Target: GIY-YIG domain-containing protein, bacterial: MISVKNIYLLPKVSGVYKVIDGQGTIIYVGQSKNIYRRWNNGHHILPKIIRECGDNTLIDWVEVPEWLLNRVENMTVSFYQPKFNRKTPPVV
Starting binder, a 68-residue minibinder: SDDDDLSEEERARRRAEARRPITARERRALQRQRRAMARKVRGASGRSRRIYRRALEFFEEVIRILSQ

Folding the sequences together gives this model.
């Protein structure tokens, strides 16, 4: 588990990650074949996290093989119903 | 695109897929990854151990949920 200020510490592994706000609520879940690259190349949710939750927000992950990424992500999203995985307004 | 662009039919399909029972192959693969993380915890100290222990807890939670 690491802070969003320290995304350079994320591992270069295939996996599913969850984002946790300062109250311990899971607010976003995603997947990547390379978690380090996903977060360090301008992750689309990062500005929203910082704006709405601040930089005390944490990231945790599970390393899973690529063929399980969709399965684990879909289950995790379905279980936690994270608010940032729901609808977002269209971007103009 | 992201989840915002999915039709209601596609969202329903993903919810149904998420409820699919775990296969033996899937369970074995996740257990192998959990054991690898457990070894990292035992071999680490300080901040690294705390980081790996949180990851191990997430692994155990994932396996528990998928086994329902």
């Amino acid at each position: 588990m690491i802070s969003v200020k320290n995304i350079y510490l994320l591992p270069k592994v295939s996996g599913v990650y969850k984002v946790i706000d300062g109250q311990g609520t899971i607010i976003y879940v995603g997947q990547s074949k390379n978690i380090y690259r996903r977060w360090n190349n301008g992750h689309h949710i990062l500005p929203k996290i910082i704006r709405e939750c601040g930089d005390n927000t944490l990231i945790d992950w599970v390393e899973v093989p690529e063929w399980l990424l969709n399965r684990v992500e879909n289950m995790t999203v379905s279980f936690y119903q994270p608010k940032f995985n729901r609808k977002t307004p269209p971007v103009v | 695109s992201d989840d915002d662009d999915l039709s209601e039919e596609e969202r329903a399909r993903r919810r149904a897929e998420a409820r699919r029972p775990i296969t033996a192959r899937e369970r074995r693969a996740l257990q192998r990854q959990r054991r690898a993380m457990a070894r990292k915890v035992r071999g680490a100290s300080g901040r690294s151990r705390r980081i790996y222990r949180r990851a191990l807890e997430f692994f155990e939670e994932v396996i528990r949920i998928l086994s329902q």
Every gain, loss or null result described here is a computed estimate, not a laboratory measurement.

The starting design serves as the first template, and the binder is changed by R20E. Arg20 sits in the loop between helices 1 and 2, where its backbone hydrogen-bonds to the target's Arg71 and its side chain packs on that same residue, despite the two like charges. What follows for binding is a predicted impairment, so the template keeps Arg20. Glu20 retains the backbone hydrogen bond but not the side-chain packing, and the binder's Ala18 loses its contact with the target's Asn74. Removing the like charge doesn't help; the lost packing may matter more.

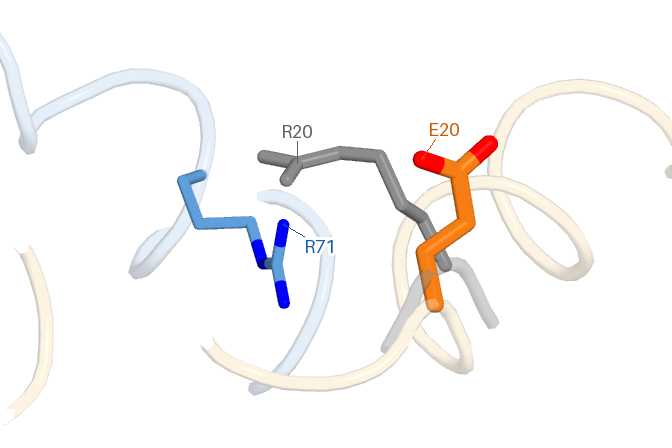
Close-up of R20E, with the old side chain gray, the new one orange and the target's Arg71 blue. These views use one predicted model apiece and draw its polar contacts as dashes; the discussion ignores those that don't recur across predictions.

The next substitution is A55N, on helix 3. Ala55 makes only slight contact with the target's Asp60, Trp61 and Val62. The A55N variant's binding to the target is predicted to fall far below the template's, and Ala55 stays. The model finds no placement of this variant it can trust, so there are no new contacts to read. One possible reason is that a larger, polar side chain fits poorly where only a methyl group sat.

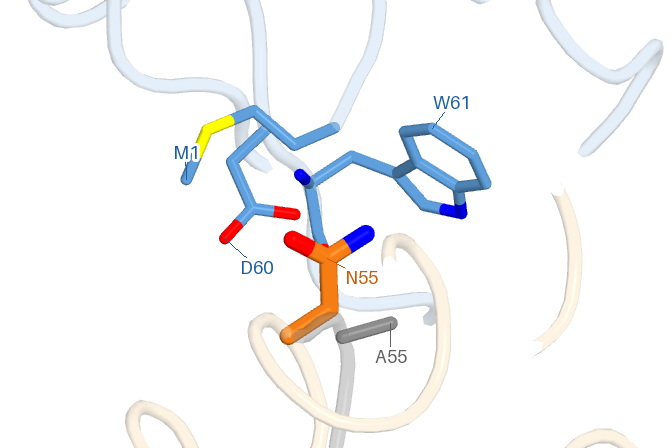
Close-up of A55N laid onto the earlier design's pose, with the target's Met1, Asp60 and Trp61.

Now take the binder carrying E61Q. Glu61, also on helix 3, forms a salt bridge with the target's Lys18 and a hydrogen bond with its Tyr80. This variant is predicted to bind the target much less well than the template, which therefore keeps Glu61. Again the model can't settle on a reliable pose. Glutamine is close to glutamate in size but has no charge, so it can't form the salt bridge with Lys18, a likely part of the problem.

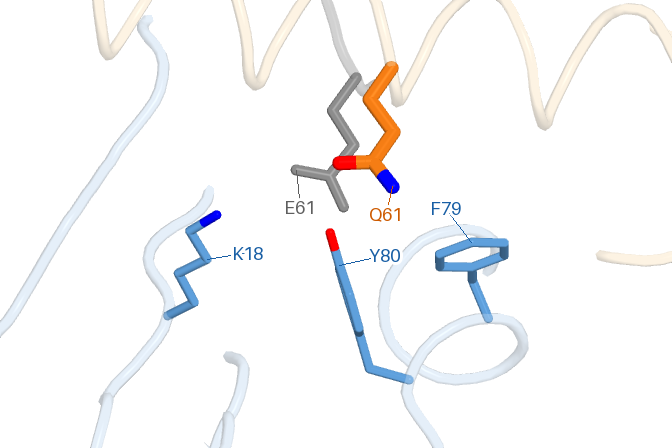
Close-up of E61Q, with the target's Lys18, Phe79 and Tyr80.

At the same position, E61I swaps the acid for a greasy side chain, with the same Lys18 and Tyr80 contacts at stake. Predicted affinity class for E61I: compromised. The template is unchanged. Ile61 has no steady contact with the target, and the whole pose shifts. Asp2 and Asp4 of the binder pick up hydrogen bonds to the target's His43 and Arg86, while Gln33, Ile51 and Phe58 lose packing. Isoleucine can neither pair with Lys18 nor hydrogen-bond to Tyr80 through its side chain, which probably explains part of the loss.

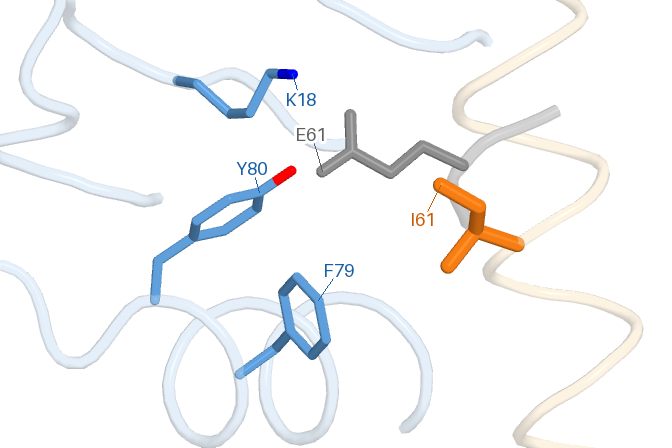
Close-up of E61I, with the target's Lys18, Phe79 and Tyr80.

The binder is changed by P21I. Pro21 lies in the loop next to Arg20, and its backbone hydrogen-bonds to the target's Arg71. What follows for binding is, by prediction, severe impairment, and Pro21 stays. No dependable pose emerges. The contacts alone don't explain this, since isoleucine also has a backbone that could make such a bond. Proline's stiffer backbone may help hold the loop in shape.

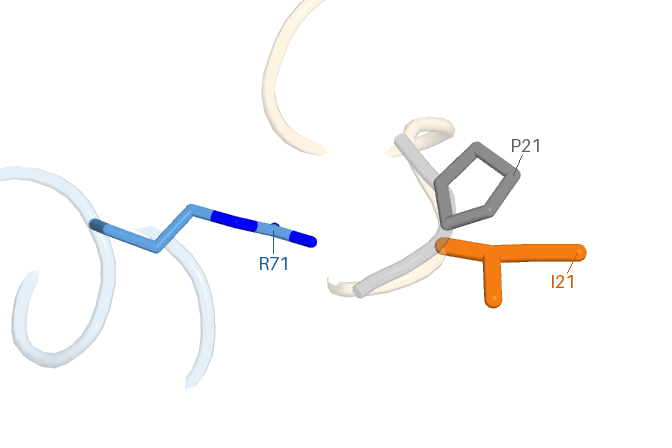
Close-up of P21I laid onto the earlier design's pose, with the target's Arg71.

One residue along is I22A. Ile22 only grazes the target's Arg71. The I22A variant's binding to the target is predicted to underperform the template, so Ile22 is retained. Ala22 grazes Arg71 just as lightly, but Phe59, over on helix 3, stops packing on the target's Glu63. Because the local contact hardly changes, the effect may come from losing greasy bulk that supports the binder itself.

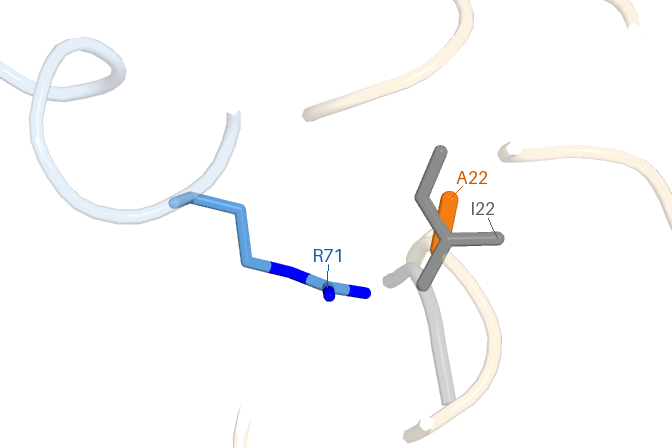
Close-up of I22A, with the target's Arg71.

Next is the binder carrying K40Q. Lys40 is on helix 2, in marginal contact with the target's Glu63. This variant is predicted to bind far more weakly than the template, which keeps Lys40. The model gives no convincing pose. Glutamine lacks lysine's positive charge, which may be favorable near an acidic residue, though so slight a contact doesn't obviously account for so large a drop.

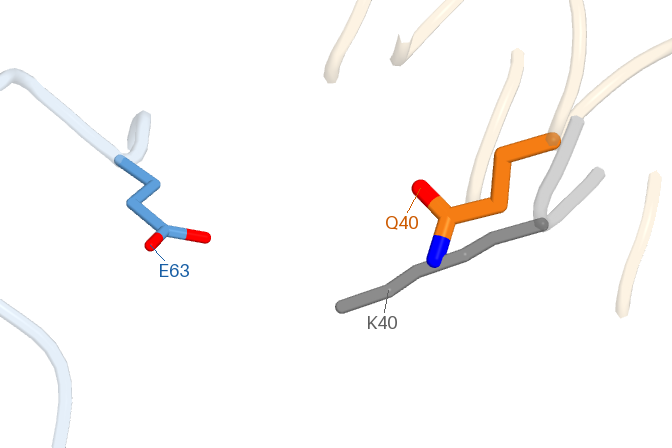
Close-up of K40Q, with the target's Glu63.

I51W enlarges a side chain on helix 3. Ile51 packs on the target's Trp61. Predicted affinity class for I51W: compromised. Ile51 remains in the template. Trp51 loses Trp61 and just touches the target's Met1. Elsewhere, Asp2 gains a hydrogen bond to the target's His43 and Arg14 a salt bridge with its Glu73, while Phe59 lets go of Glu63. Tryptophan is probably too bulky for the space isoleucine fills, and the new polar contacts don't make up for it.

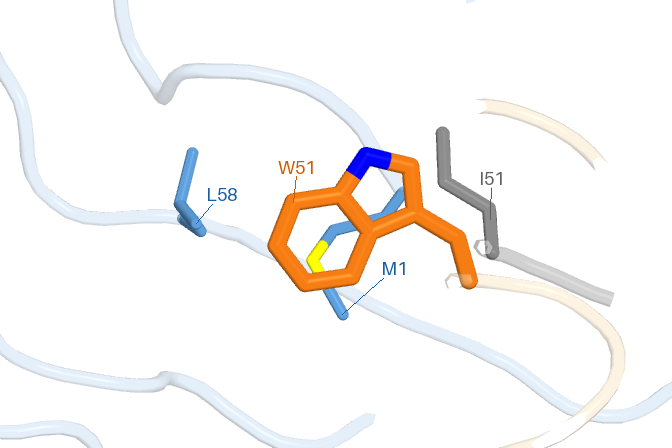
Close-up of I51W, with the old binder laid onto the new pose and the target's Met1 and Leu58 drawn.

The binder is changed by L30Q. Leu30, on helix 2, packs on the target's Leu68. What follows for binding is a large predicted impairment, and the template holds on to Leu30. No trustworthy pose is left to inspect. Leucine against leucine is a greasy contact, and a polar glutamine likely pays a price for being placed there.

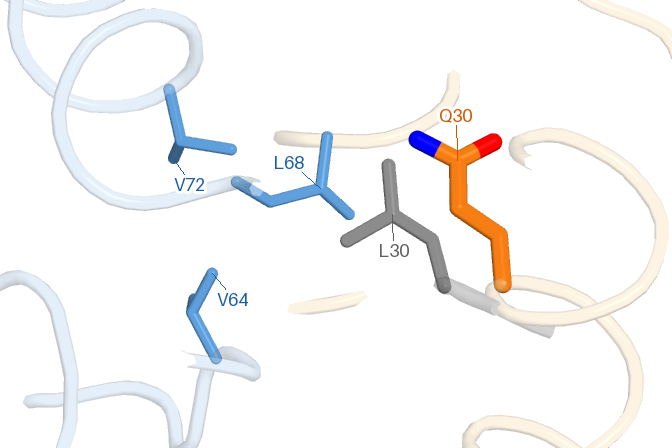
Close-up of L30Q, with the target's Val64, Leu68 and Val72.

L66E puts a charge near the end of helix 3, where Leu66 packs on the target's Met75. The L66E variant's binding to the target is predicted to trail the template's by a wide margin, so Leu66 stays. The pose is once more unreliable. A negative charge is a poor substitute for a hydrophobic side chain against methionine, which is the simplest reading.

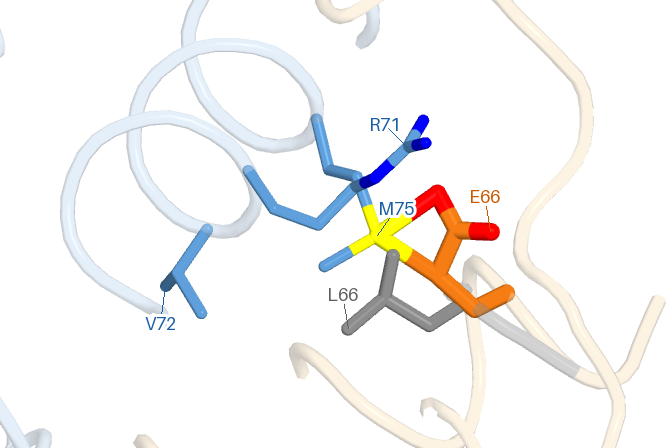
Close-up of L66E, with the target's Arg71, Val72 and Met75.

Back at position 40, consider the binder carrying K40L. Lys40 still has only that marginal contact with the target's Glu63. This variant is predicted to underperform the template in binding the target, and Lys40 is kept. Leu40 has no steady contact with the target, and Val62 on helix 3 no longer packs on Met75. As with glutamine, the positive charge near Glu63 is gone, which may be the shared fault.

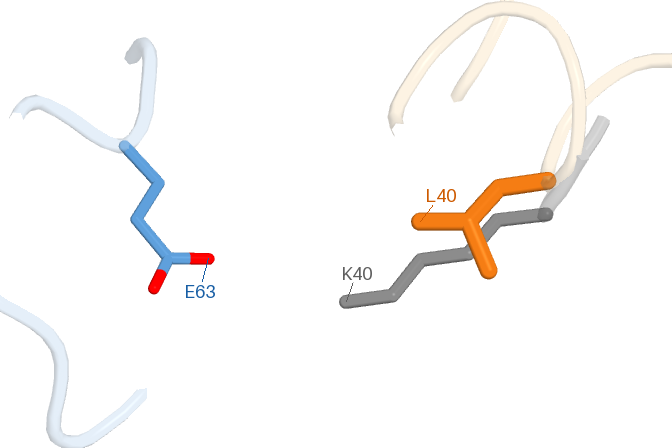
Close-up of K40L, with the target's Glu63.

E26D shortens an acid on helix 2. Glu26 packs on the target's Trp67, Leu68 and Arg71 and forms a salt bridge with Arg71. Predicted affinity class for E26D: compromised. Glu26 stays. Asp26 hydrogen-bonds to Trp67 and still packs on Leu68, but the salt bridge is missing. Ile22 gains packing on Arg71 and Gln33 on Glu63, while Arg20 loses its packing on Arg71. The charge is the same, so the shorter side chain is the likely culprit.

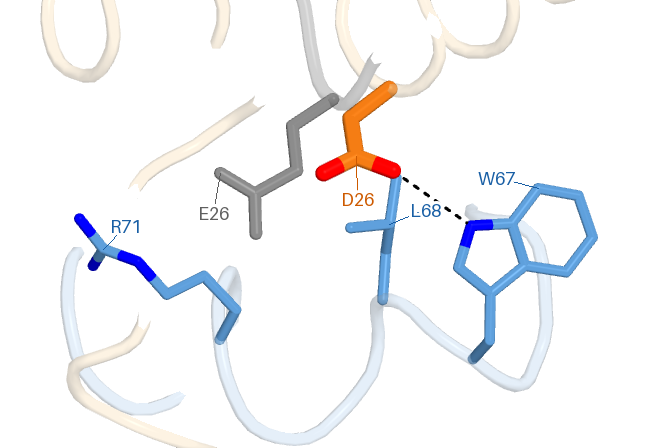
Close-up of E26D, with the target's Trp67, Leu68 and Arg71.

The binder is changed by E26R, which reverses the charge at that position, where Glu26 pairs with the target's Arg71. What follows for binding is, by prediction, heavy impairment, and the template still has Glu26. The model offers no pose worth trusting. Arginine facing arginine would replace attraction with repulsion, a plausible cause.

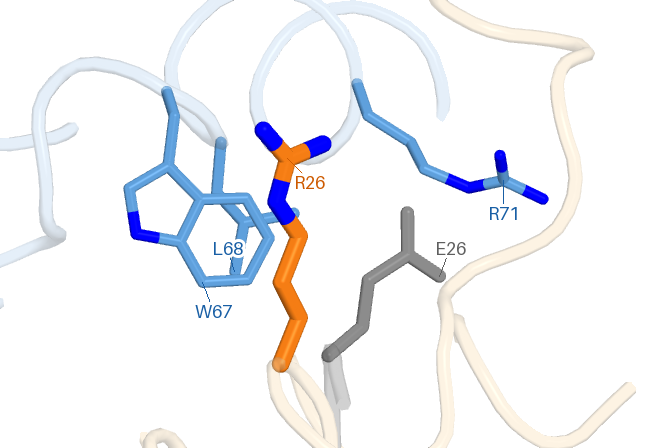
Close-up of E26R, with the target's Trp67, Leu68 and Arg71.

K40P is the third substitution at Lys40, the helix 2 residue that brushes the target's Glu63. The K40P variant's binding to the target is predicted to be far poorer than the template's, and Lys40 remains. There is no reliable pose. Besides lacking the positive charge, proline tends to disrupt helices, so the damage may be to the binder's own fold.

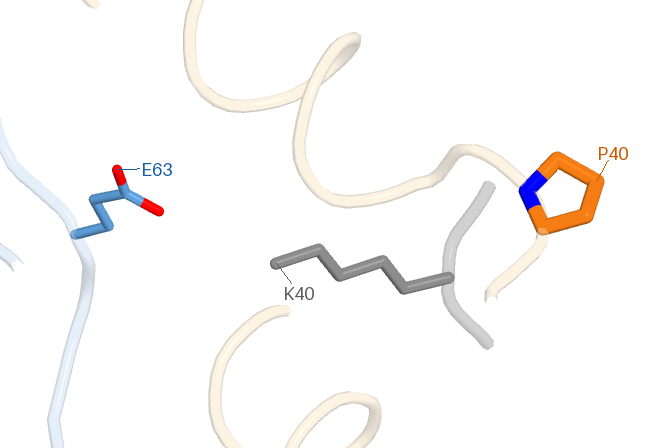
Close-up of K40P, with the target's Glu63.

Now the binder carries R20W, revisiting the loop residue whose backbone hydrogen-bonds to the target's Arg71 and whose side chain packs on it. It is predicted to underperform the template in binding the target, which keeps Arg20. Trp20 preserves the backbone bond but not the packing, and Ile65 loses its contact with Met75. Glutamate shows the same local pattern, so arginine's side-chain packing seems to be what neither replacement supplies.

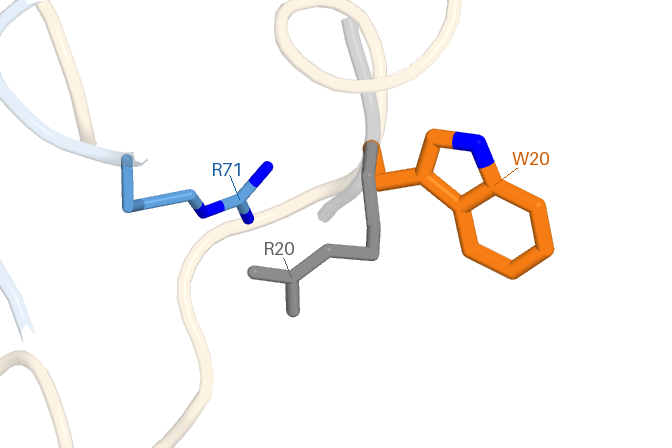
Close-up of R20W, with the target's Arg71.

V62G trims helix 3 where Val62 packs on the target's Val72 and Met75. Predicted affinity class for V62G: severely compromised. Val62 stays. The model can't place this variant with confidence. Glycine has no side chain to fill a greasy contact, and it also tends to loosen helices.

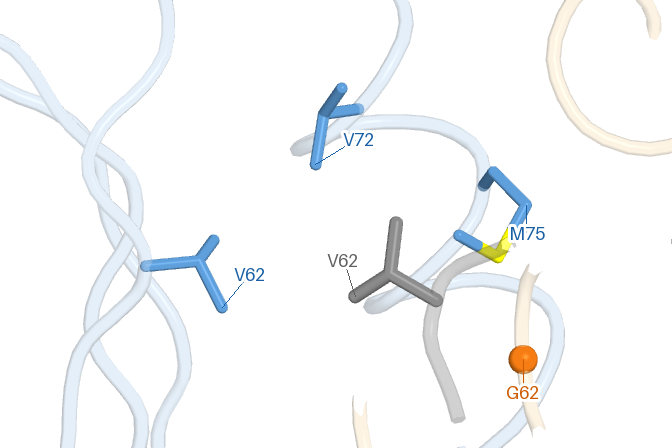
Close-up of V62G laid onto the earlier design's pose, with the target's Val62, Val72 and Met75.

The binder is changed by D3W. Asp3 lies in the N-terminal loop and scarcely meets the target's Asn85. What follows for binding is a predicted enhancement, so Trp3 joins the template. It packs on the target's Asn74 and Val77, and Gln33 gains packing on Glu63. The large aromatic surface probably puts to use a position that had been nearly idle.

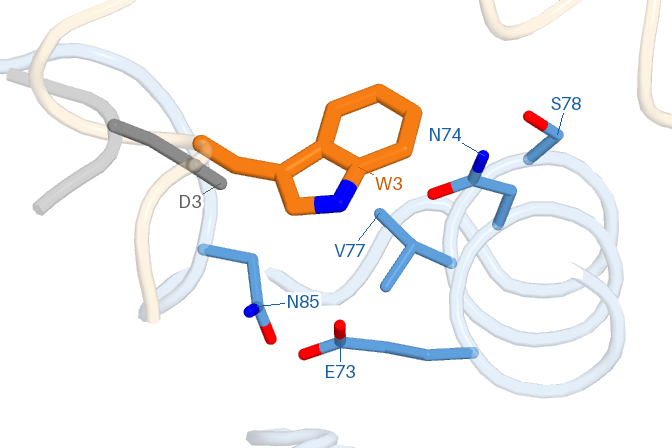
Close-up of D3W, with the target's Glu73, Asn74, Val77, Ser78 and Asn85.

With Trp3 in place, D4E lengthens the neighboring acid. Asp4 lightly touches the target's Phe84, Asn85, Arg86 and Lys87. The D4E variant's binding to the target is predicted to outperform the template, and Glu4 is carried forward. Glu4 hydrogen-bonds to the target's Tyr28 and His44, packs on Tyr28 and Asn85, and makes backbone hydrogen bonds with Asn85 and Thr88. Asp2 also gains a salt bridge with Arg38, while Leu30 and Gln33 each lose a contact. The longer side chain likely helps the acid reach polar partners.

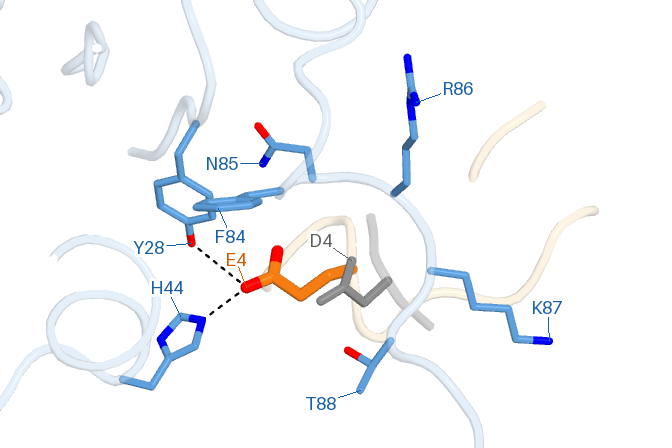
Close-up of D4E, with the target's Tyr28, His44, Phe84, Asn85, Arg86, Lys87 and Thr88.

Next comes the binder carrying A55N again, now on the template with Trp3 and Glu4. Ala55 still only skims the target's Asp60, Trp61 and Val62. This time the variant is predicted to outperform the template by a wide margin, and Asn55 is kept. Its side chain hydrogen-bonds to Asp60 and to the backbone of Trp61, and packs on Trp61. Trp3 gains a hydrogen bond to Asn74, though Glu61 gives up its salt bridge with Lys18. Asparagine's polar group suits these partners, but why it fails on the earlier template isn't clear from the contacts.

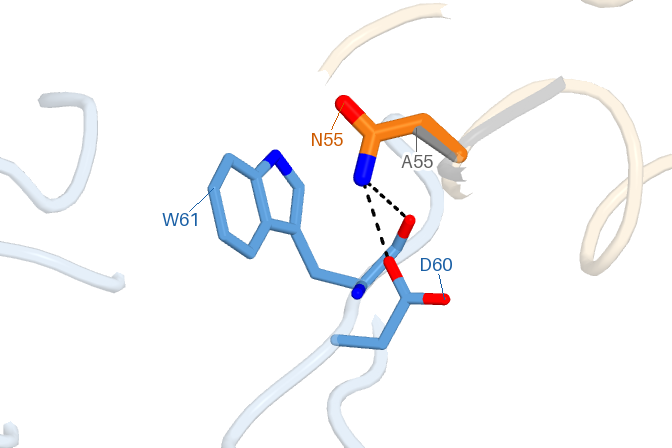
Close-up of A55N on the Trp3/Glu4 template, with the target's Asp60 and Trp61.

The overall best is therefore D3W/D4E/A55N, predicted to bind far better than the starting design.
Final binder: SDWEDLSEEERARRRAEARRPITARERRALQRQRRAMARKVRGASGRSRRIYRRNLEFFEEVIRILSQ

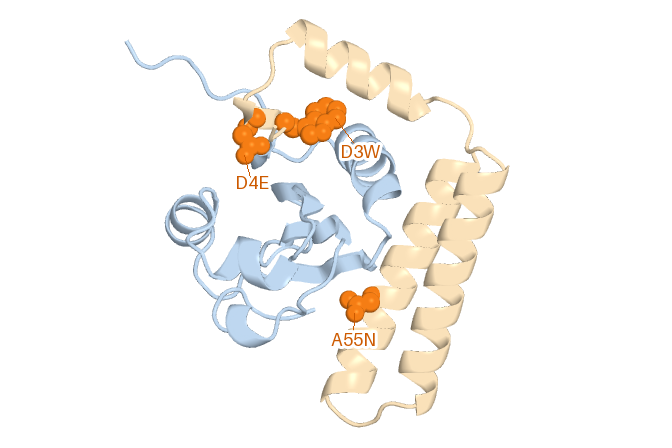
The whole final complex, target pale blue and binder pale orange, with the side chains that differ from the start as orange spheres.

So what does this target want from a binder? The predictions favor a greasy stripe on helices 2 and 3: Leu30 against the target's Leu68, Ile51 against Trp61, and Val62 and Leu66 against Met75. Keep these hydrophobic and of suitable size, avoiding polar, charged or missing side chains and, at position 51, tryptophan's bulk.

Around the target's Arg71, they favor a full-length acid at position 26, along with Arg20, Pro21 and Ile22 in the loop. Position 61 also favors glutamate over glutamine or isoleucine, although the final design holds only its Tyr80 contact, so the Lys18 salt bridge isn't indispensable there. Lys40 is best left alone, even though its contact is too slight to explain why.

The N-terminal loop rewards an aromatic at position 3 and a glutamate at position 4. Asparagine at position 55 is favored only with both of those present; they were never separated in that test, so the one that matters, if either does alone, is unknown. The broader lesson is that a substitution's predicted value belongs to its background as well as its position, and a rejected one can merit another look once the template changes.